Client: The target is a DUF4286 family protein from a Phycisphaerales bacterium.

Target sequence: MPDIAYTVTATLPDPRTRDEYVAWLREGHLAQVMKGGATTAAILLLTDPASPIRVQTRYTFSSPDALDRYLHDHAPALRADGLARFPPARGVAFAREIATILSHPGHVQDPSRP

Starting minibinder: DLYEFYLTWYYYFKKIMGRDEETLERMEEAAKRDAEALKEVLLEANRRSPFKSEEEKEAMEEFIRRSFEEFRRGRFPFP

The predicted pose of the binder on its target:
């Protein structure tokens, strides 16, 4: 089963809101996503282009089934918490991408073809 | 899918509206019909919210409408 990348990109209106969002991620939200089945998590501040301010969270899941369980059993409540904390009147916007991971650093090999 | 999208809105309104069970039941019934029915229930619930300024309600109304357009296009505009 292929590993899955689950990426959330937040666009923040100013540095104060960015710092609050990053703190919110670090102070509990990442841990809850990990309890929901993510195998890794990283918080990235996108620096090029530097404007608008964007923070990205990248999670991995060990399989499509693991992601599906997260999406149905855990994600909706966690998203609701985020939306309540960072509602649209605060100027925060979110985008999500899901990808199949085709290779990993240190695991990339060219296997013999049959 | 619509169910994942619906559940996100369900938990959001449950968190901010408390135990308004009538609204939550209407959302569940509307989601079984289609996305447009669900959108109309969410817009009505937002208009009746006792905890938000009119500016906050307007921002949320625009977001609700946009979220359904994004969902229809295969996008997911939630954290």
């Amino acid at each position: 089963m292929p590993d899955i990348a689950y990426t959330v990109t937040a666009t923040l209106p100013d540095p104060r809101t960015r710092d609050e969002y990053v703190a919110w991620l670090r102070e509990g939200h990442l841990a809850q996503v990990m309890k929901g089945g993510a195998t890794t998590a990283a918080i990235l501040l996108l620096t090029d282009p530097a404007s608008p301010i964007r923070v990205q969270t990248r999670y991995t899941f060990s399989s499509p089934d693991a992601l599906d369980r997260y999406l149905h059993d855990h994600a909706p409540a966690l998203r609701a918490d985020g939306l309540a904390r960072f509602p649209p009147a605060r100027g925060v916007a979110f985008a999500r991408e899901i990808a199949t991971i085709l290779s990993h650093p240190g695991h990339v090999q060219d296997p013999s073809r049959p | 899918d619509l169910y994942e999208f619906y559940l996100t809105w369900y938990y959001y309104f449950k968190k901010i509206m408390g135990r308004d069970e009538e609204t939550l039941e209407r959302m569940e019934e509307a989601a079984k019909r289609d996305a447009e029915a669900l959108k109309e229930v969410l817009l009505e619930a937002n208009r009746r919210s006792p905890f938000k300024s009119e500016e906050e309600k307007e921002a949320m109304e625009e977001f609700i409408r946009r979220s359904f357009e994004e969902f229809r296009r295969g996008r997911f505009p939630f954290p």

Consultant: The structures and binding effects I describe are all model predictions, not experimental findings.

Client: Would L43I/F76S/F78L leave the binder binding any differently from the starting design?

Consultant: Yes, more strongly by prediction, so this mutant becomes the parent. In the binder's tail, Phe76 lies against target Arg79 and Arg96, whereas Ser76 hydrogen-bonds to Arg96. Leu78 only grazes Arg79, giving up the phenylalanine's packing there and on target Leu83. Binder Glu4 trades its salt bridges with those arginines for a hydrogen bond to target His72, and position 43 makes no lasting contact. The new hydrogen bonds may help, but no substitution can be credited alone.

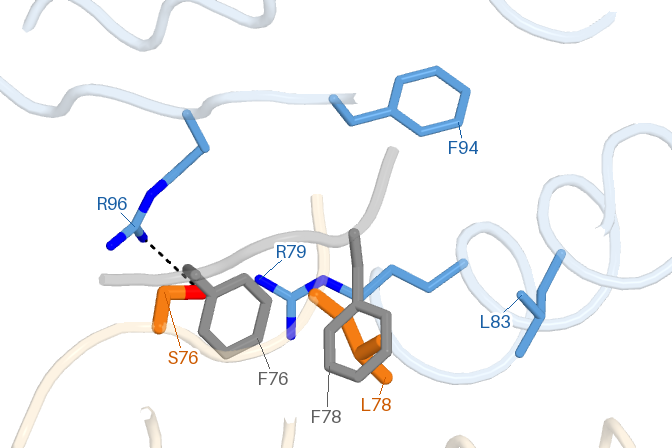
F78L and F76S near target Arg79, Leu83, Phe94 and Arg96, with old side chains gray, new ones orange and target residues blue. Dashes in these pictures mark polar contacts in a single prediction; the text follows the consensus of the predictions, so the two can differ.

Client: Is E4S/L7I a neutral change as far as binding goes?

Consultant: No, it's predicted to be detrimental. In the binder's first helix, Ser4 loses the glutamate's hold on target His72, probably for lack of reach, while Ile7 still rests on target Pro76. The accompanying... 

Client: To name the mutant in full, it is E4S/L7I/E56S.

Consultant: The predicted decline belongs to that full set. In the fourth helix, Ser56 barely reaches target Ala89, which Glu56 packs against. The parent stays.

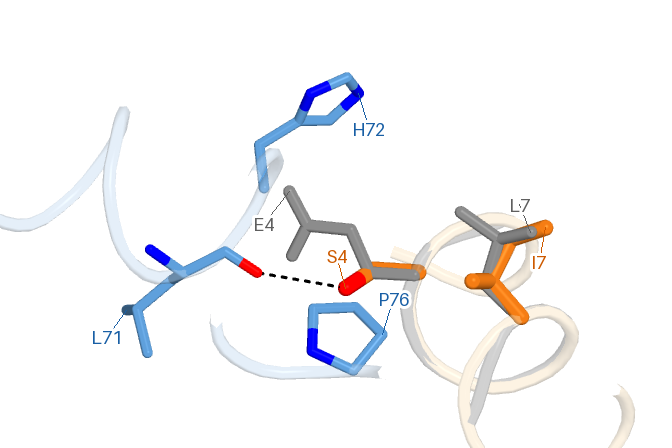
E4S and L7I beside target Leu71, His72 and Pro76.

Client: Tell me if T8I/Y12I/M60G compromises binding.

Consultant: Yes, predicted binding is severely compromised. In the parent, Thr8 sits on target Pro76 and Arg79, Tyr12 covers target Ala80, Leu83 and Ala84, and Met60 meets target Leu83 and Pro88. The mutant has no reliable placement, so I can only suspect that reshaping so much of the central, largely nonpolar patch spoils the fit.

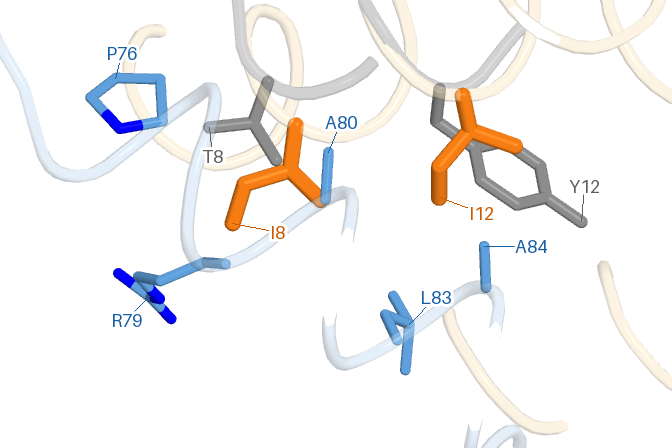
T8I and Y12I with target Pro76, Arg79, Ala80, Leu83 and Ala84.

Client: Judge the T8S/E56R/A59S variant: does binding drop?

Consultant: Yes, it drops sharply in the model. Without threonine's methyl group, binder Ser8 only brushes target Pro76, Arg79 and Ala80. In the fourth helix, Arg56 leaves target Ala89, and Ser59 retains little of alanine's packing on target Pro88 and Ala89. Small, close nonpolar contacts seem to matter here.

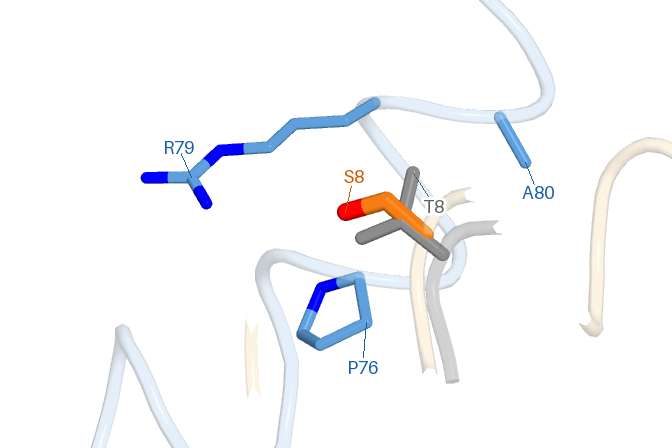
T8S facing target Pro76, Arg79 and Ala80.

Client: Is complex formation favoured or disfavoured by L7M?

Consultant: Neither; predicted formation is essentially unaffected, and the parent stays. Binder Met7 lies on target Pro76 as leucine does, suggesting that either aliphatic chain suits the proline ring. Binder Glu4 loses its hydrogen bond to target His72 at no evident cost, so that bond looks dispensable.

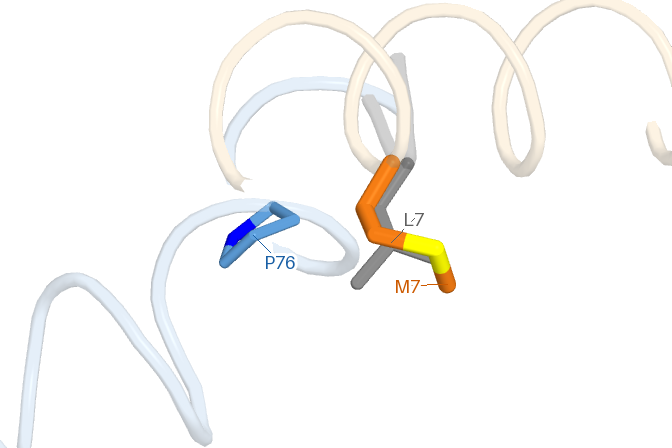
L7M against target Pro76.

Client: If L7Y/Y12L/A59V were adopted, would it be worth keeping?

Consultant: No, computed binding declines steeply. Each new side chain keeps its predecessor's target partners, so those contacts explain little. Elsewhere, binder Glu4 lets go of target His72 and binder Trp9 of target Leu83, though binder Lys15 gains target Ala80. The altered shapes may seat the helices less well.

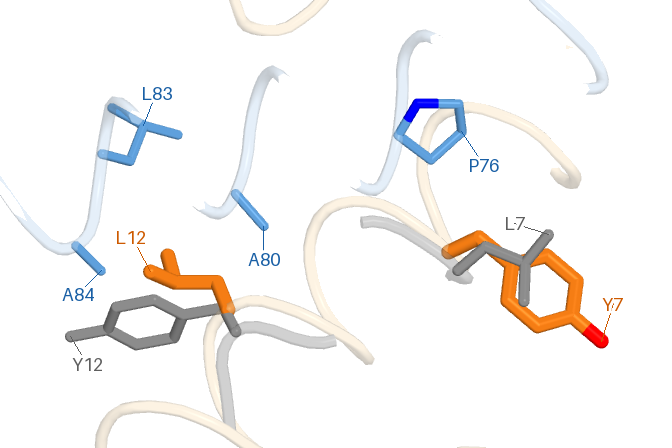
Y12L and L7Y with target Pro76, Ala80, Leu83 and Ala84.

Client: Would T8F/Y12M/P79I bind any differently from the parent?

Consultant: Yes, it's expected to bind far more weakly. Binder Phe8 leaves target Pro76 and spreads onto Ala80 and Leu83, while Met12 misses target Ala84. The terminal Ile79 keeps target Phe94 and adds a backbone hydrogen bond to target Arg79. Binder Trp9 and Met60 both lose Leu83, perhaps crowded out by the new ring.

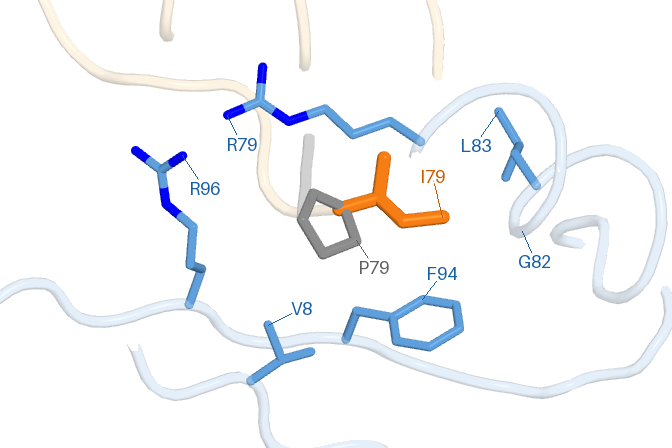
P79I among target Val8, Arg79, Gly82, Leu83, Phe94 and Arg96.

Client: Is P77I neutral for binding?

Consultant: No, it's predicted to be beneficial, and this mutant becomes the parent. Binder Pro77 has no lasting target contact, and Ile77 merely skims target Phe94. However, binder Pro79 now also settles against target Gly82 and Leu83. Removing proline's backbone constraint plausibly lets the end of the tail fit better.

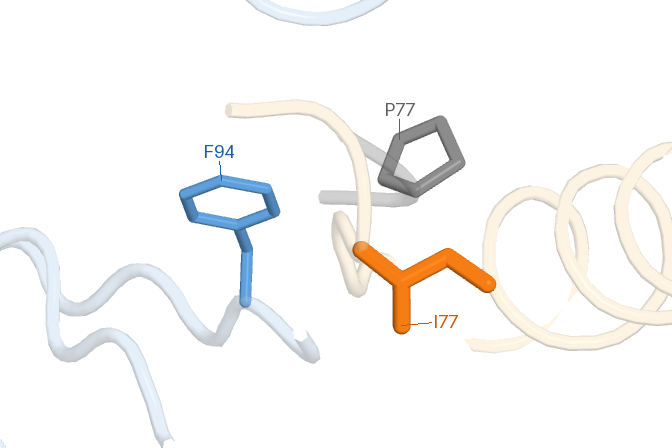
P77I near target Phe94, with the old binder laid onto the new pose.

Client: Tell me if Y11R/A59V/L78A compromises binding.

Consultant: Yes, badly, according to the prediction. Binder Arg11 keeps the tyrosine's contacts with target Pro76 and Ala77, but brings charge to a nonpolar spot. Val59 loses target Ala89, and Ala78 reaches only target Arg79. Binder Met60 and Pro79 come off target Leu83, a loss that a regained salt bridge from binder Glu4 to Arg79 apparently cannot offset.

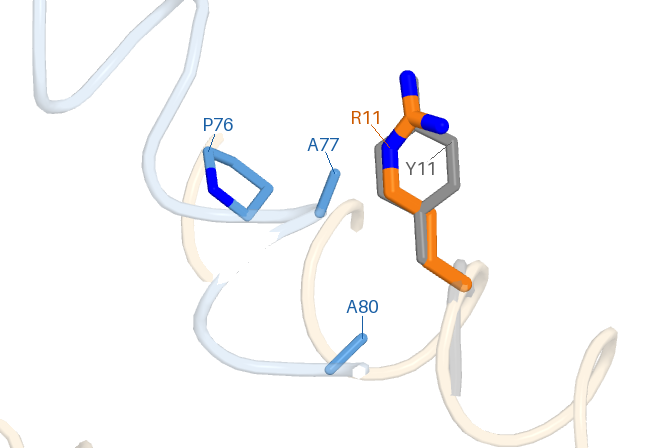
Y11R beside target Pro76, Ala77 and Ala80.

Client: Judge M60L/F63Y/P79L: does binding drop?

Consultant: Yes, the modelled drop is large. Binder Leu60 keeps target Pro88 but loses Leu83, while Tyr63 touches both, as phenylalanine does. Binder Leu79 gains target Trp24 and Arg79, including a backbone hydrogen bond to the latter, yet also gives up Leu83. Covering that leucine may count for more than adding contacts nearby.

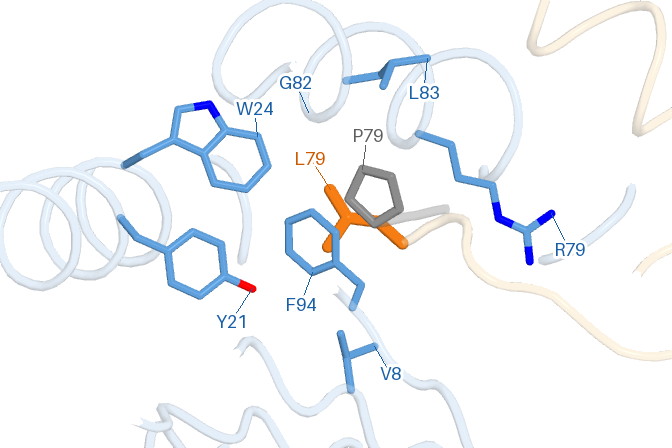
P79L among target Val8, Tyr21, Trp24, Arg79, Gly82, Leu83 and Phe94.

Client: Does F51V favour or disfavour complex formation?

Consultant: Neither; the prediction is about the same, so the parent stays. Position 51 lies in a binder loop, where neither phenylalanine nor valine steadily engages the target.

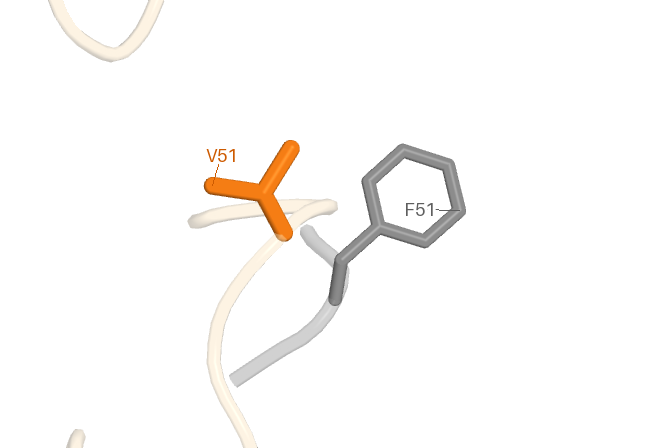
F51V, with no target residue close enough to be drawn.

Client: Would D1T/E4T/Y12V be worth keeping?

Consultant: No, predicted binding declines. Binder Asp1 and Glu4 hydrogen-bond to target His72 in the parent, and the threonines do not. Val12, much smaller than tyrosine, loses target Ala84. Binder Ile16 picks up that alanine and the tail gains target Arg79, but binder Thr8 loses Arg79 and Met60 loses target Leu83, so the compensation seems incomplete.

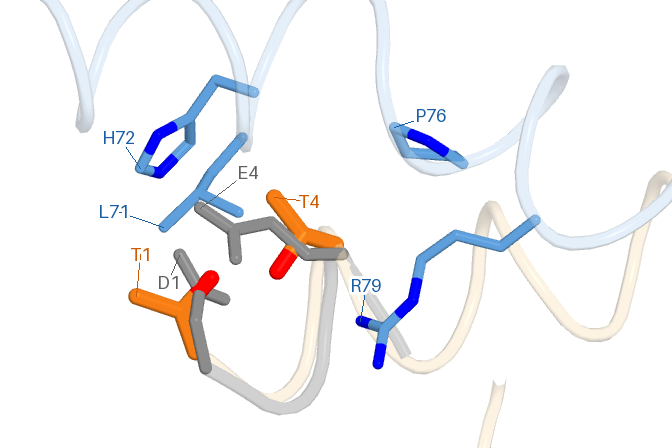
E4T and D1T with target Leu71, His72, Pro76 and Arg79.

Client: Would T8I/Y12M/P79T change how the binder binds?

Consultant: Yes, it's predicted to bind much more weakly. The model cannot place this mutant with confidence, so its new contacts are unknown. It disturbs binder Thr8 on target Arg79, Tyr12 across the target's helix, and Pro79 on target Gly82, Leu83 and Phe94. Any of these could be responsible.

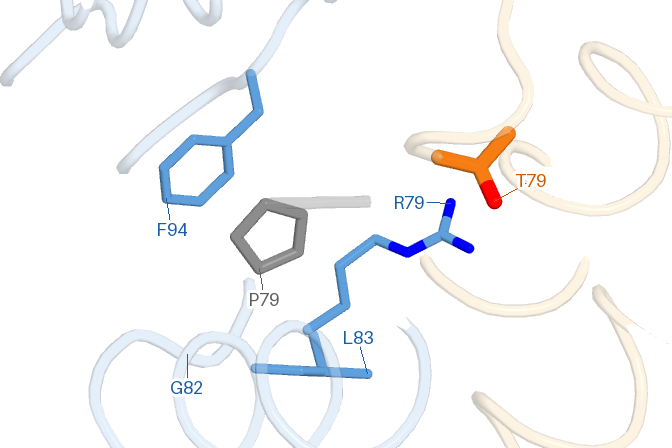
P79T near target Arg79, Gly82, Leu83 and Phe94, with the mutant laid onto the parent's pose.

Client: Is D1T/Y12V/I77T a neutral change?

Consultant: No, it's strongly detrimental in the model. Binder Thr1 leaves target His72, and Val12 again misses target Ala84. Thr77 skims target Phe94 as isoleucine does, but binder Met60 and Pro79 lose target Leu83. The earlier mutant with D1T and Y12V suffers less, hinting that I77T adds harm, although that one also differs at position 4.

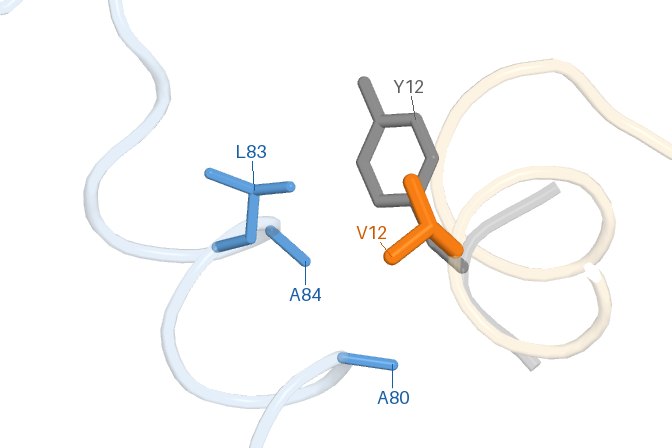
Y12V facing target Ala80, Leu83 and Ala84.

Client: Tell me if D1E/E56R/F63N compromises binding.

Consultant: Yes, expected binding is heavily compromised, and no trustworthy arrangement emerges. In the parent, Asp1 bonds to target His72, Glu56 brushes target Ala89, and Phe63 covers target Leu83 and Pro88. A small polar asparagine seems a poor match for that hydrophobic surface, but its effect is not isolated.

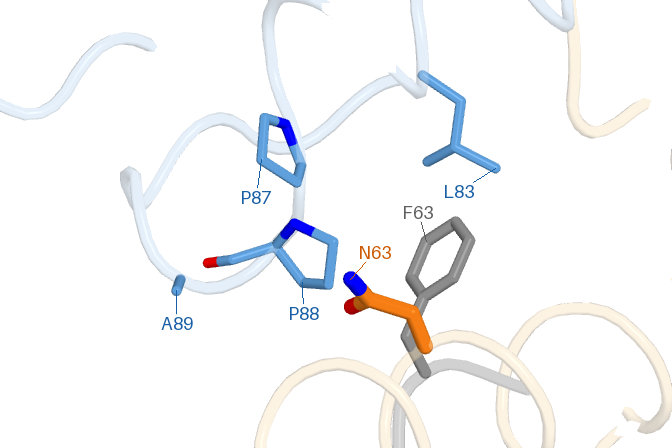
F63N near target Leu83, Pro87, Pro88 and Ala89, with the mutant laid onto the parent's pose.

Client: Judge L78K: does binding drop?

Consultant: Yes, predicted binding plunges. Binder Leu78 only lightly touches target Arg79, Leu83 and Phe94, but lysine makes no steady contact, and binder Pro79 loses target Gly82 and Phe94. A positive charge beside an arginine and hydrophobic residues probably unseats the tail.

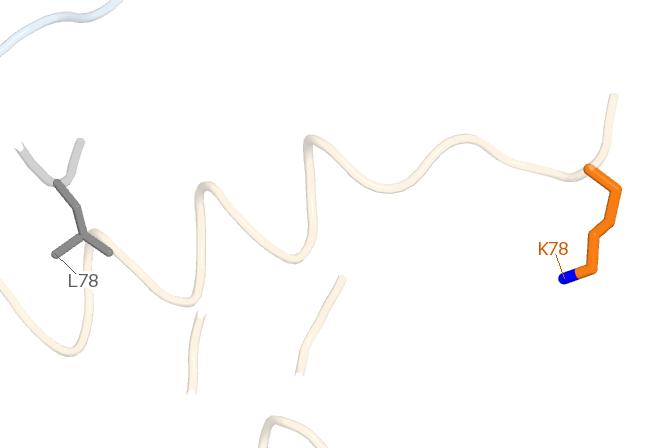
L78K, with the old binder laid onto the new pose and no target residue close enough to be drawn.

Client: Is complex formation favoured or disfavoured by L7M/I16S/L78F?

Consultant: Favoured, by prediction, and this mutant becomes the parent. The restored binder Phe78 packs against target Arg79 and Leu83, which leucine only grazes. Met7 stays on target Pro76, position 16 has no lasting contact before or after, and binder Glu4 stops packing on target His72. Since L7M alone is neutral on an earlier parent, the aromatic ring is the likeliest contributor, though I16S cannot be excluded.

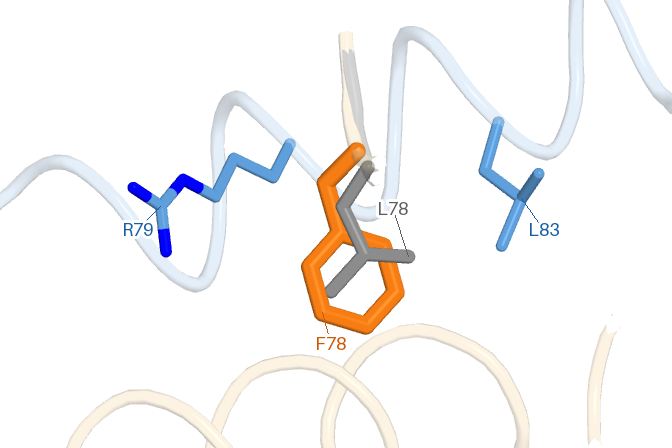
L78F against target Arg79 and Leu83.

Client: If Y3Q/T8E/F78D were adopted, would it be worth keeping?

Consultant: No, modelled binding falls a long way. Binder Glu8 keeps threonine's packing and adds a salt bridge to target Arg79. But Gln3 loses the tyrosine's contact with target His72, Asp78 leaves Arg79 and target Leu83, and the tail also slips from target Arg96 and Gly82. Charge pairing apparently cannot replace the lost aromatic packing.

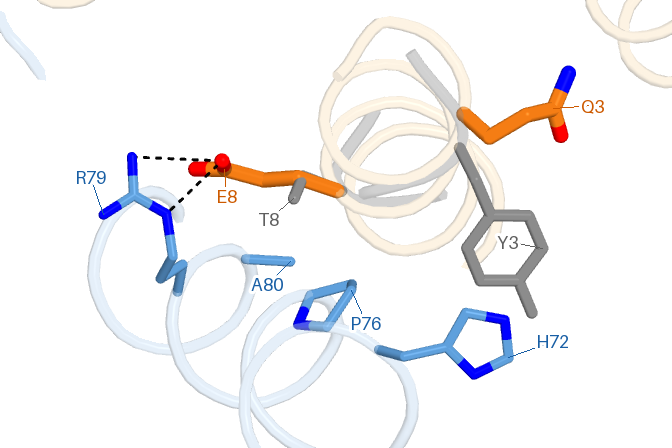
T8E and Y3Q with target His72, Pro76, Arg79 and Ala80.

Client: Would M60E bind any differently from the parent?

Consultant: Yes, far more weakly in the prediction. Binder Glu60 still touches target Pro88 but abandons Leu83, while binder Trp9 also loses Leu83 and Glu56 loses target Ala89. Contacts gained at the binder's ends don't compensate. A carboxylate is probably costly to bury where methionine sits comfortably.

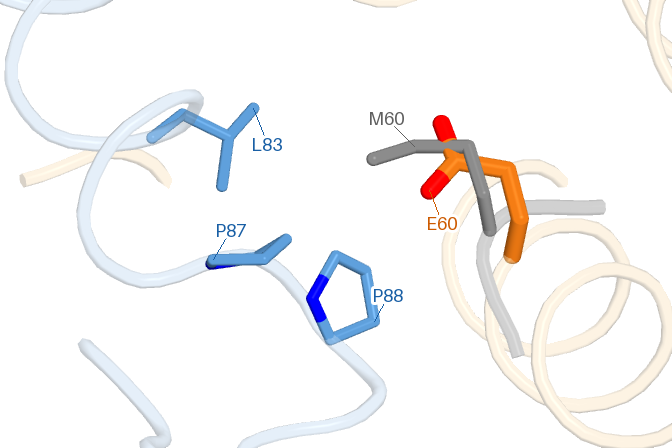
M60E beside target Leu83, Pro87 and Pro88.

Client: Which design is best overall?

Consultant: The parent carrying L7M/I16S/L43I/F76S/P77I relative to the start. Its predicted binding is far better than the starting design's, and its interface is modelled with confidence.

Final sequence: DLYEFYMTWYYYFKKSMGRDEETLERMEEAAKRDAEALKEVLIEANRRSPFKSEEEKEAMEEFIRRSFEEFRRGRSIFP

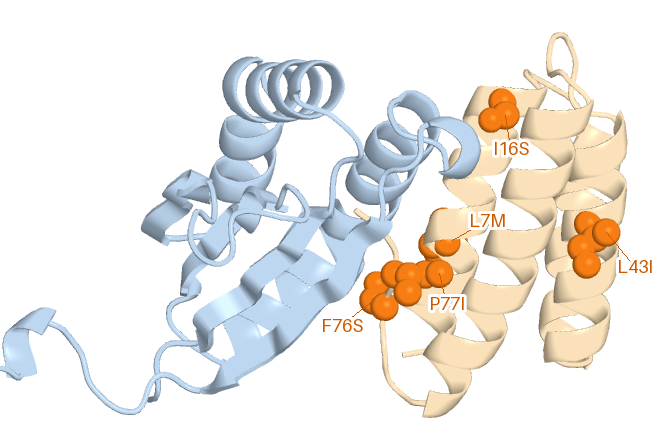
The final complex, with the target pale blue, the binder pale orange and side chains that differ from the start as orange spheres.

Client: What does this target want from a binder?

Consultant: The predictions favour nonpolar cover around target Leu83, supplied by binder Trp9, Tyr12, Met60, Phe63, Phe78 and Pro79. Single substitutions argue most clearly for hydrophobic side chains at 60 and 78, where the charges tried are very damaging.

Along the binder's first helix, they favour tyrosine at 3 against target His72, leucine or methionine at 7 on target Pro76, compact threonine at 8, and broad tyrosine rings at 11 and 12 over the target's alanines. Binder Lys15 keeps a salt bridge with target Asp81, though it is never varied. In the fourth helix, a small alanine at 59 suits target Pro88 and Ala89. The tail does best with serine at 76, isoleucine at 77 and its terminal proline.

Every mutant replacing binder Thr8, Tyr12, Ala59, Phe63 or Pro79 fares worse, although always alongside other substitutions. The predictions advise against shrinking Tyr12, resizing Thr8, or giving up packing around target Leu83 for an extra hydrogen bond or salt bridge.